Student: The target is a NUDIX hydrolase from an unclassified Caudoviricetes virus: MTKVAVAGVIVKDGRHVLLGKRIGGIIDGYYVLPGGKLEDEESLKECLIRETLEETHLELKNISTNIAYREPDIKGFRFLMIYFRADVVDADALVNSEPDKCEGWGWYDIHDLPSPCWDLDPIKQFYPSALIKKKAI

The starting binder is an antibody Fv: VH: QVQLVQSGAEVKKPGASVKVSCKAFGYFFTDAALHWVRQAPGQGLEWVGWIYPKIGNTRYAQKFQGRVTMTRDTSISTAYMELSRLRSDDTAVYYCARYEVVGGEYRASWGQGTMVTVSS VL: DIQMTQSPSSVSASVGDRVTIACQASQYVEDDLNWYQQRPGKAPQLLIYKASSLQSGVPSRFSGSGSGTDFTLTINSLQPEDFATYYCQQNDDKKLTFGGGTKLEIK

The predicted pose of the binder on its target:
């Protein structure tokens, strides 16, 4: 059975996206967007708001009406990943609430994203100029 | 080192409410979620919910939704769990537990437990 | 919600034996799986976190393995103090869900 997950391309100052380095699982060491599994009786936007609050203590505003999506298969478990873009109410409220799952959250320049980034393609769908900059040597 | 000390045993009648406290001794009360877990006599462990003390947000297990309220008083490093409309099958030891990462190492601290007996 | 199925519910073994306890999640939980030991009349104590990481102070005869949905706790060379009940617990969905427990009885 396919599970639905929701994640947010959360931006401050029109320029910095929220990413955290994952601890554990198949994507250990990857930078990821905040998010989590959709629960019964909640909408996609409610899931985004809840997961973001629980993982980062951040409140969101200007949640997009359009989405990006991915359909990963993780060790035989299929997911529909739904992505929204959002702004943050107060970027300074950021806390790492799940330190056993995430090394910490950071605000990264959308033109110089950290590597490796699990969620790069959804970020590019909302921000086509987003890049992991390659440097000579 | 964090120590969690809970309030004493309670005896209640069906339909009443109970409020259990959990006092943290240590530096990091507001930096980690505090969970409540219960264990009926001779039974396994059952998660009730958590509270994150810094902003007071909560999650409750579905079976307790509408009957449980978790609060805290950060000035005295104390969390509370209140369970209403008690039934005899709410008889259990109620534990508070805290999970955190300190210096890169995962830590778990458990309170001593609070026996709540619900009998007519 | 995620269900945790633990087997066996009890096991009898002798000092020196190797004991294996299984835990199965109803959904993918990555490696967000902990193991606890609970002695009679005591609060549970963490043994293993993130499926395979040994808690500080826990003897090396304890080990954990698995990921996704299938997890195993192994006790090599069972000691008398290992008589207890063991629980697995997931926290992948920000909820704690425990297995039903395995009571380890020493012959």
């Amino acid at each position: 059975m396919t599970k639905v997950a929701v994640a947010g391309v959360i931006v401050k100052d029109g320029r910095h996206v929220l990413l955290g380095k994952r601890i554990g699982g198949i994507i250990d060491g990857y930078y990821v967007l905040p998010g989590g599994k959709l629960e019964d009786e909640e909408s996609l936007k409610e899931c985004l708001i809840r997961e973001t609050l629980e993982e980062t203590h951040l409140e969101l505003k200007n949640i997009s009406t359009n989405i990006a999506y991915r359909e990963p298969d993780i060790k035989g478990f299929r997911f529909l990943m739904i992505y929204f873009r959002a702004d943050v109410v107060d970027a300074d409220a950021l806390v790492n609430s799940e330190p056993d799952k995430c090394e910490g959250w950071g605000w990264y320049d959308i033109h110089d994203l950290p590597s490796p980034c699990w969620d790069l393609d959804p970020i590019k769908q909302f921000y086509p100029s987003a890049l992991i900059k390659k440097k000579a040597i | 080192q964090v120590q969690l000390v809970q309030s004493g045993a309670e005896v209640k009648k069906p339909g009443a409410s109970v409020k259990v406290s959990c006092k943290a001794f240590g530096y990091f009360f507001t930096d980690a979620a505090l969970h409540w877990v219960r264990q009926a006599p001779g039974q396994g462990l059952e998660w009730v919910g958590w509270i994150y003390p810094k902003i007071g947000n909560t999650r409750y297990a579905q079976k307790f939704q509408g009957r449980v309220t978790m609060t805290r008083d950060t000035s005295i490093s104390t969390a509370y769990m209140e369970l209403s409309r008690l039934r005899s099958d709410d008889t259990a030891v109620y534990y508070c537990a805290r999970y955190e990462v300190v210096g890169g190492e995962y830590r778990a601290s458990w309170g001593q437990g609070t026996m709540v007996t619900v009998s007519s | 919600d995620i269900q945790m199925t633990q087997s066996p519910s009890s096991v009898s073994a002798s000092v020196g034996d190797r004991v294996t306890i299984a835990c199965q999640a109803s959904q993918y939980v990555e490696d967000d799986l902990n193991w606890y030991q609970q002695r009679p009349g005591k609060a549970p104590q963490l043994l293993i976190y993130k499926a395979s990481s040994l808690q500080s102070g826990v003897p090396s005869r304890f080990s954990g393995s698995g990921s996704g949905t299938d997890f195993t706790l192994t006790i090599n060379s069972l000691q008398p103090e290992d008589f207890a009940t063991y629980y697995c617990q997931q926290n992948d969905d920000k909820k704690l869900t425990f297995g039903g427990g395995t009571k380890l009885e020493i012959k």

How does it sit on the target?

Tutor: The structures and binding changes are all computed predictions, unconfirmed by measurement. Numbering is sequential along each chain; binder residues carry VH or VL, and unprefixed residues belong to the target.

VH W50 and VH I55 in CDR-H2 lie against L53, E54 and H57, while VH R59 forms salt bridges with E39 and E54. CDR-H3 covers P99 and D100. In CDR-L1, VL Y28 rests on I74, K75 and F77, and VL E30 pairs with R22. In CDR-L3, VL D92 pairs with K37, and its backbone hydrogen-bonds to K101. Each design is compared with the best so far, the reference.

Student: Could VH N57L cost the binder some of its grip?

Tutor: No, the predicted grip tightens. This CDR-H2 asparagine only grazes L53 and E54, whereas leucine settles against both. A nonpolar side chain probably suits L53 and the carbon stem of E54 better. This design becomes the reference.

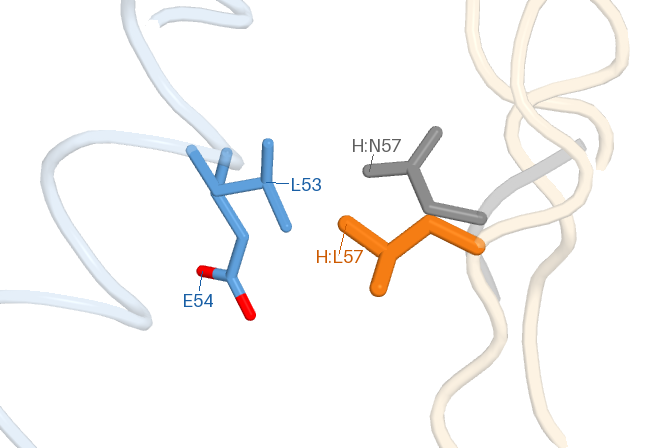
VH N57L beside target L53 and E54, with the old side chain gray, the new one orange and target residues blue. These views use one predicted model apiece and draw its polar contacts as dashes; the text counts only contacts that most of the models share.

Student: Does VL D92P reduce binding?

Tutor: Yes, predicted binding falls sharply, and the reference stays. Proline cannot keep the salt bridge to K37 and may distort the backbone that bonds to K101. No reliable pose emerges, so this is inference from the old contacts.

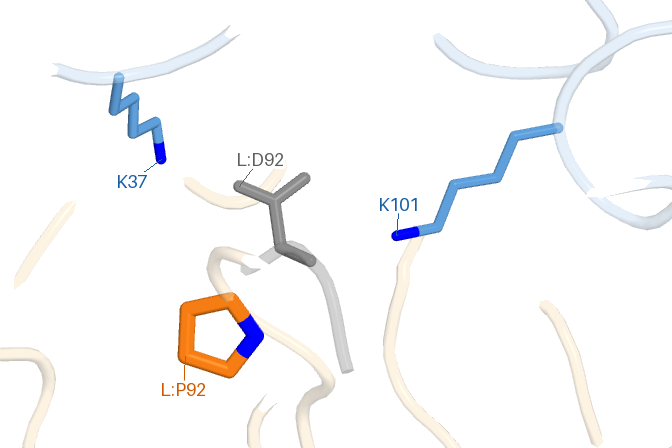
VL D92P laid onto the reference pose, with target K37 and K101.

Student: Do VL E30F and VL D92P together strengthen or weaken the complex?

Tutor: They greatly weaken the modelled complex, again leaving no trustworthy pose. The acids that pair with R22 and K37 are both gone. Since the proline is already very damaging alone, the phenylalanine cannot be judged.

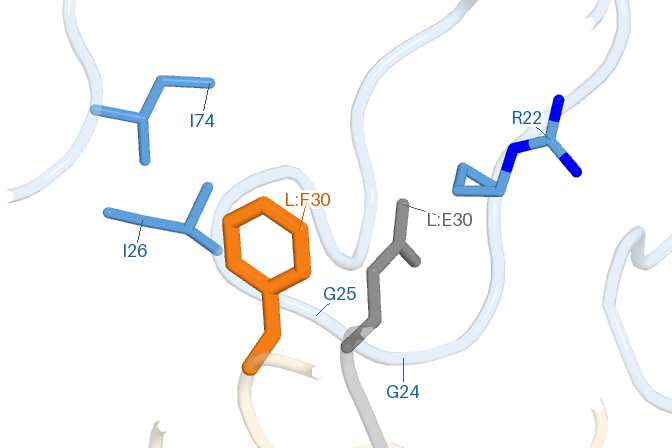
VL E30F near target R22, G25, I26 and I74.

Student: Could VH Y52L with VL E30D loosen the grip?

Tutor: No, it is predicted to tighten, and both mutations join the reference. The CDR-H2 leucine gives up tyrosine's packing on H57 and S97 and its hydrogen bond to the S97 backbone, and just brushes L53, E54 and H57. The shorter aspartate keeps the R22 salt bridge. These contacts do not explain the gain.

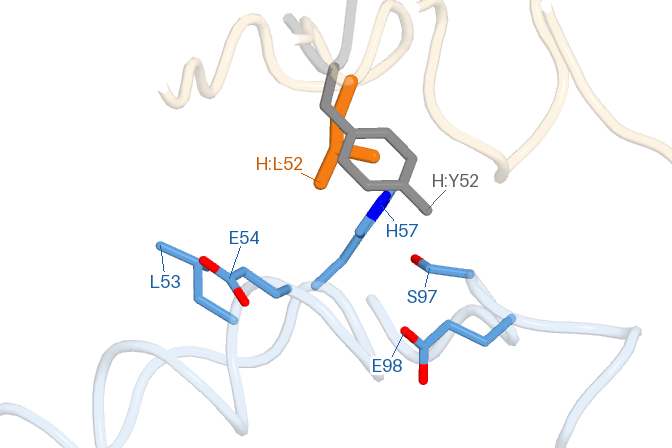
VH Y52L with target L53, E54, H57 and S97.

Student: Do VH D31W and VH I55W reduce binding?

Tutor: Yes, the computed loss is large. In the reference, VH D31 in CDR-H1 touches V95, and VH I55 fits against L53 and H57. Two tryptophans may be too bulky here, but the pose is uncertain and neither can be singled out.

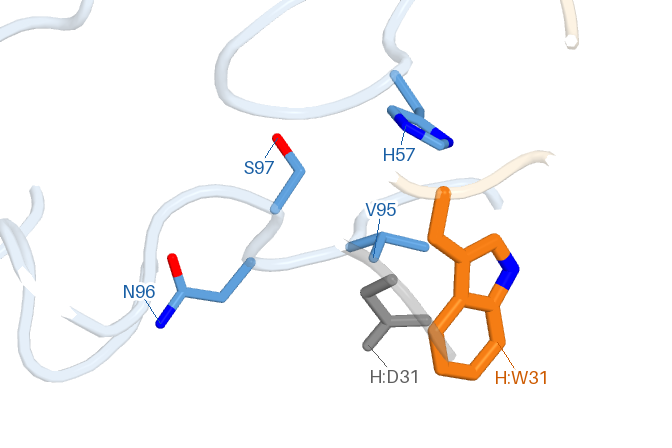
VH D31W near target H57, V95, N96 and S97.

Student: Does VH R59G with VL D92A strengthen or weaken the complex?

Tutor: It weakens the predicted complex severely. Glycine loses the salt bridges to E39 and E54, and alanine loses the one to K37 while keeping the backbone bond to K101. That suggests charge pairing matters at one or both positions.

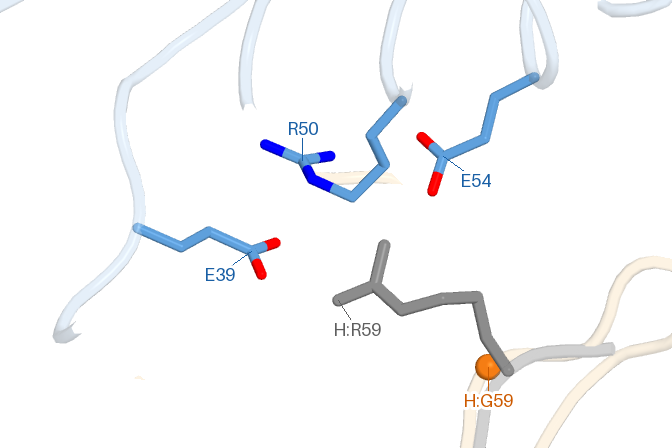
VH R59G with target E39, R50 and E54.

Student: Could VH L57D and VL K94R cost some grip?

Tutor: Yes, the modelled grip loosens. Aspartate still touches L53 but loses the packing on E54, and brings a negative charge near that acid. The CDR-L3 arginine keeps lysine's bridges to E51 and E55 and adds E54 and E98, but approaches the positive R50. Either mismatch might outweigh the added pairing.

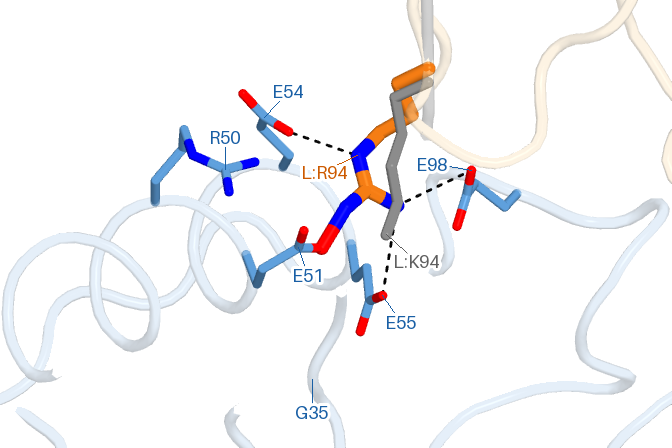
VL K94R among target R50, E51, E54, E55 and E98.

Student: Does VH I55F with VL D92L reduce binding?

Tutor: Yes, predicted binding drops steeply. Phenylalanine retains L53 and H57 and reaches E59, but leucine loses the bonds to K37 and K101. The VH R59 bridge to E54 and the VL Y28 backbone bond to K37 also disappear. Removing VL D92 is again a likely cause, though it is not isolated here.

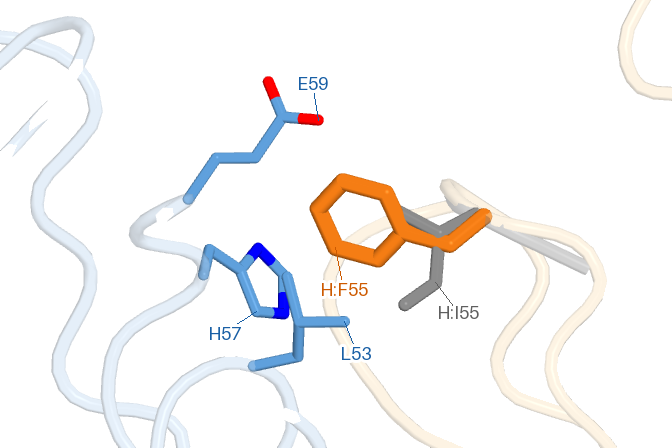
VH I55F with target L53, H57 and E59, the old binder laid onto the new pose.

Student: Do VL Y28L and VL N91K strengthen or weaken the complex?

Tutor: They strengthen it in the prediction, and both enter the reference. Leucine preserves the backbone bond to K37 and the hydrophobic contact with I74, F77 and F79. The CDR-L3 lysine keeps its backbone bond to K101 and adds a salt bridge to D100, while VL D32 gains one to K101. The added pairing plausibly helps, but the mutations are not tested separately.

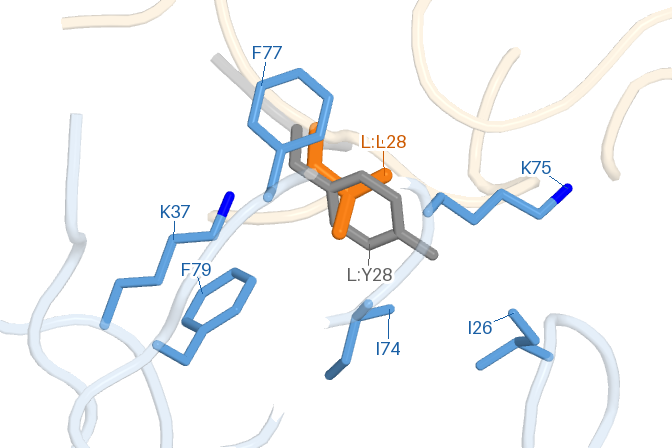
VL Y28L with target K37, I74, F77 and F79.

Student: Could VH R59T with VL D32P cost the binder some grip?

Tutor: Yes, the computed grip slackens. Threonine hardly reaches E54 and loses both of arginine's bridges. The CDR-L1 proline still touches K101 but cannot pair with its charge. Like-charge contacts with R50 and D100 go too, yet that relief apparently does not repay the losses.

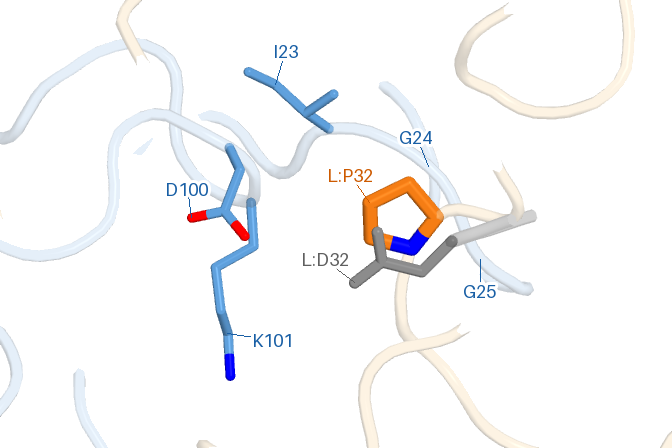
VL D32P near target G24, D100 and K101, the old binder laid onto the new pose.

Student: Does VL D31N reduce binding?

Tutor: No, predicted binding holds, and the reference is unchanged. This CDR-L1 aspartate hydrogen-bonds to the G25 backbone, which asparagine merely skims. Neither that bond nor the charge seems essential.

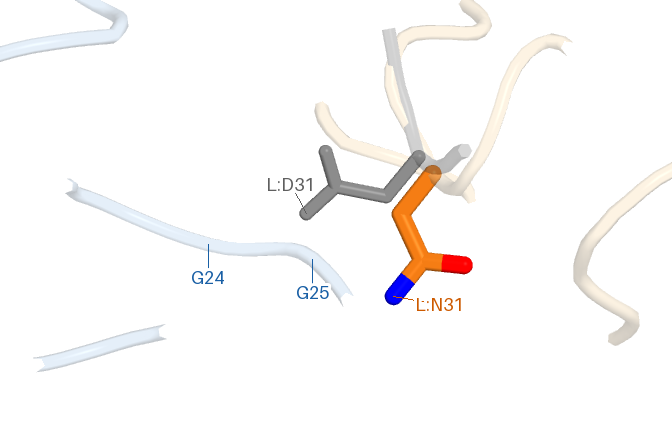
VL D31N beside target G24 and G25.

Student: Does VL L28F strengthen or weaken the complex?

Tutor: Neither, by the prediction, so leucine stays. Phenylalanine keeps F77, F79 and the backbone bond to K37, and trades I74 for I26. This hydrophobic patch appears to accept either an aliphatic or an aromatic side chain.

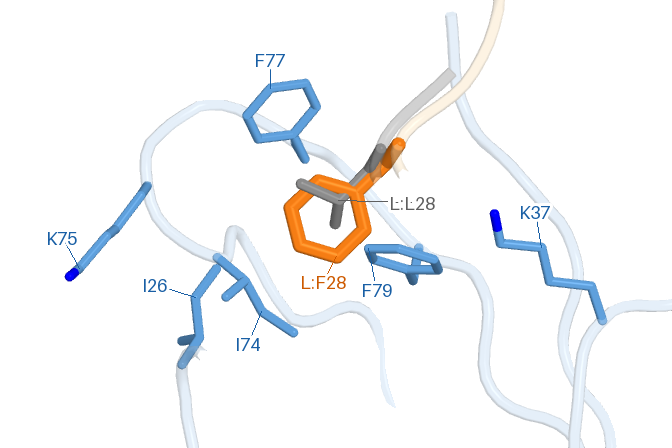
VL L28F with target I26, K37, I74, F77 and F79.

Student: Could VH W50Y and VH Y106R loosen the grip?

Tutor: Yes, it is expected to loosen. The new tyrosine stays against E54 and adds a hydrogen bond. The CDR-H3 arginine lies against D100 without forming a salt bridge, and VL K50 loses its bond to the D100 backbone. The original rings may fit better, but the contacts give no clear explanation.

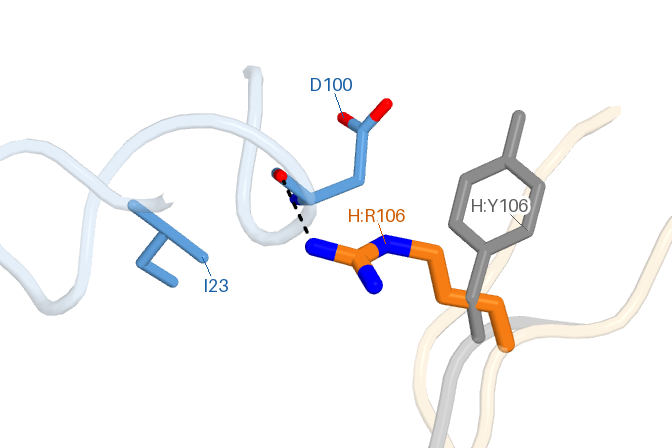
VH Y106R near target I23 and D100.

Student: Does VH T30H reduce binding?

Tutor: No, modelled binding is about the same. This CDR-H1 threonine makes no lasting contact, and histidine only grazes H57. The position probably lies too near the edge to contribute much, and the mutation is not kept.

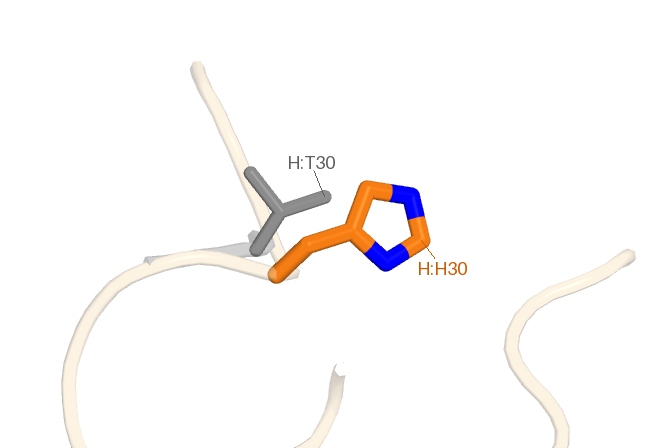
VH T30H, with no target residue close enough to be drawn.

Student: Do VH D31Y and VH Y106K strengthen or weaken the complex?

Tutor: They weaken the predicted complex greatly, and the pose shifts. The new tyrosine meets H57 instead of V95, lysine loses contact with D100, and VL L28 loses its backbone bond to K37. Both designs that put a positive charge at VH 106 fare worse, suggesting the ring is useful, although each carries another mutation.

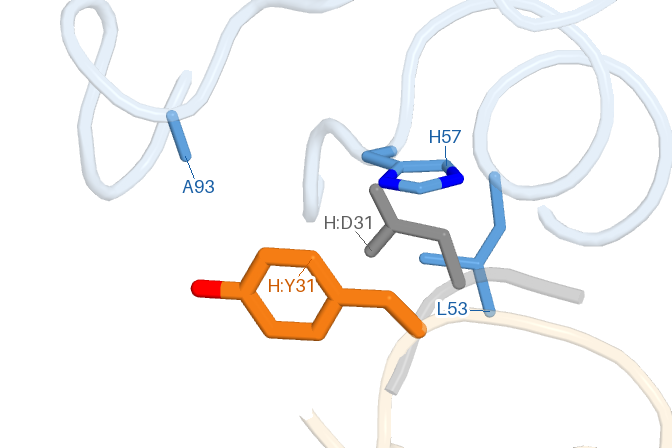
VH D31Y with target L53, H57 and A93, the old binder laid onto the new pose.

Student: Could VH D31F with VL K50R cost some grip?

Tutor: No, the computed grip stays as before, and so does the reference. Phenylalanine rests on V95 as aspartate does, so an aromatic ring can be tolerated there. The CDR-L2 arginine loses lysine's hydrogen bonds to the I23 and D100 backbones. Those may be dispensable, or the mutations may offset each other.

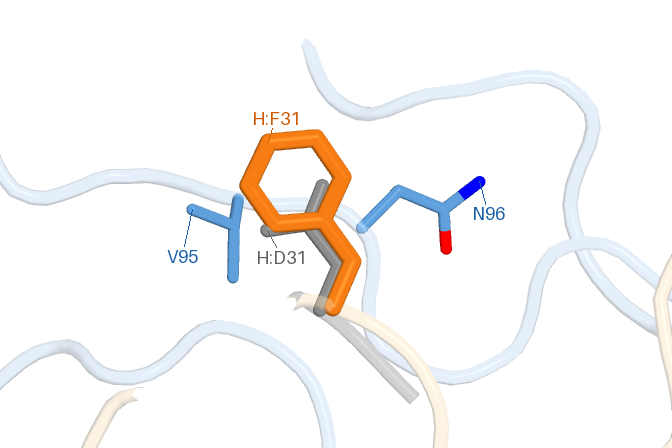
VH D31F beside target V95 and N96.

Student: Does VH L52K with VL L28N reduce binding?

Tutor: Yes, predicted binding is far weaker. Lysine gains a salt bridge to E98 and a bond to the E54 backbone. Asparagine touches K75 and F77 but loses I74, F79 and the backbone bond to K37, and VL D30 parts from R22. A polar amide probably suits the hydrophobic patch poorly, though the lysine may share the blame.

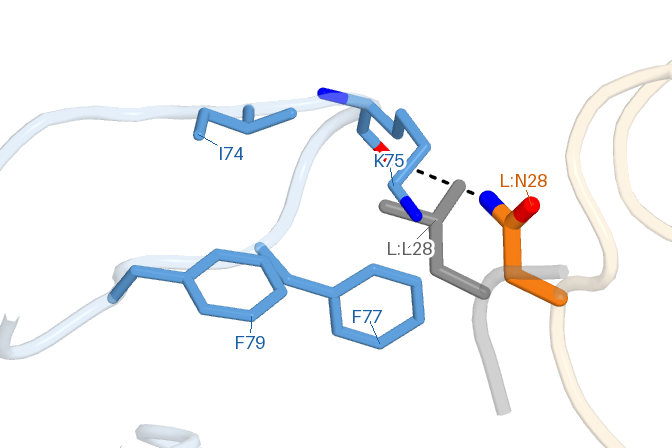
VL L28N with target I74, K75, F77 and F79.

Student: Which design is best overall?

Tutor: The one carrying VH Y52L, VH N57L, VL Y28L, VL E30D and VL N91K. It is predicted to bind far better than the start, with a confidently modelled interface: VH: QVQLVQSGAEVKKPGASVKVSCKAFGYFFTDAALHWVRQAPGQGLEWVGWILPKIGLTRYAQKFQGRVTMTRDTSISTAYMELSRLRSDDTAVYYCARYEVVGGEYRASWGQGTMVTVSS VL: DIQMTQSPSSVSASVGDRVTIACQASQLVDDDLNWYQQRPGKAPQLLIYKASSLQSGVPSRFSGSGSGTDFTLTINSLQPEDFATYYCQQKDDKKLTFGGGTKLEIK

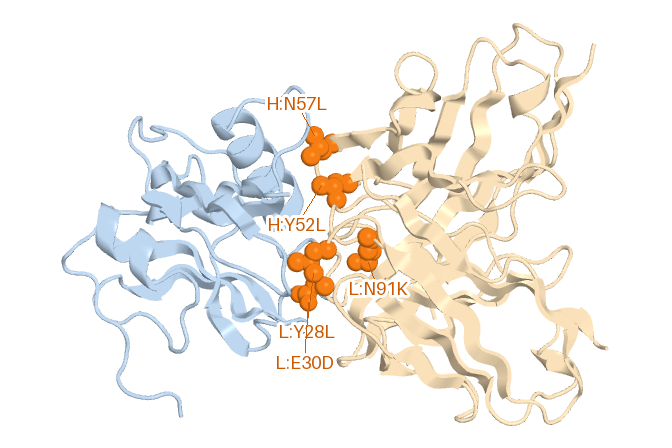
The final complex, with the target pale blue, the binder pale orange and side chains that differ from the start as orange spheres.

Student: What does this target want from a binder?

Tutor: The predictions favor nonpolar packing in two places, supported by matched charges. VL 28 suits leucine or phenylalanine against F77 and F79, while isoleucine at VH 55 and leucine at VH 57 cover the region around L53.

Among the charges, the clearest case is aspartate at VL 92 facing K37, since every design replacing it fares far worse. Paired mutations give less direct support for arginine at VH 59 facing E39 and E54, lysine at VL 91 facing D100, and aspartates at VL 30 and VL 32 facing R22 and K101. The same caution applies to keeping the rings of VH W50 and VH Y106. VH 30 and VL 31 look more forgiving.

The predictions argue against proline at VL 92, stripping away those salt bridges, putting polar side chains on the hydrophobic patches, and placing tryptophans at VH 31 and VH 55 together.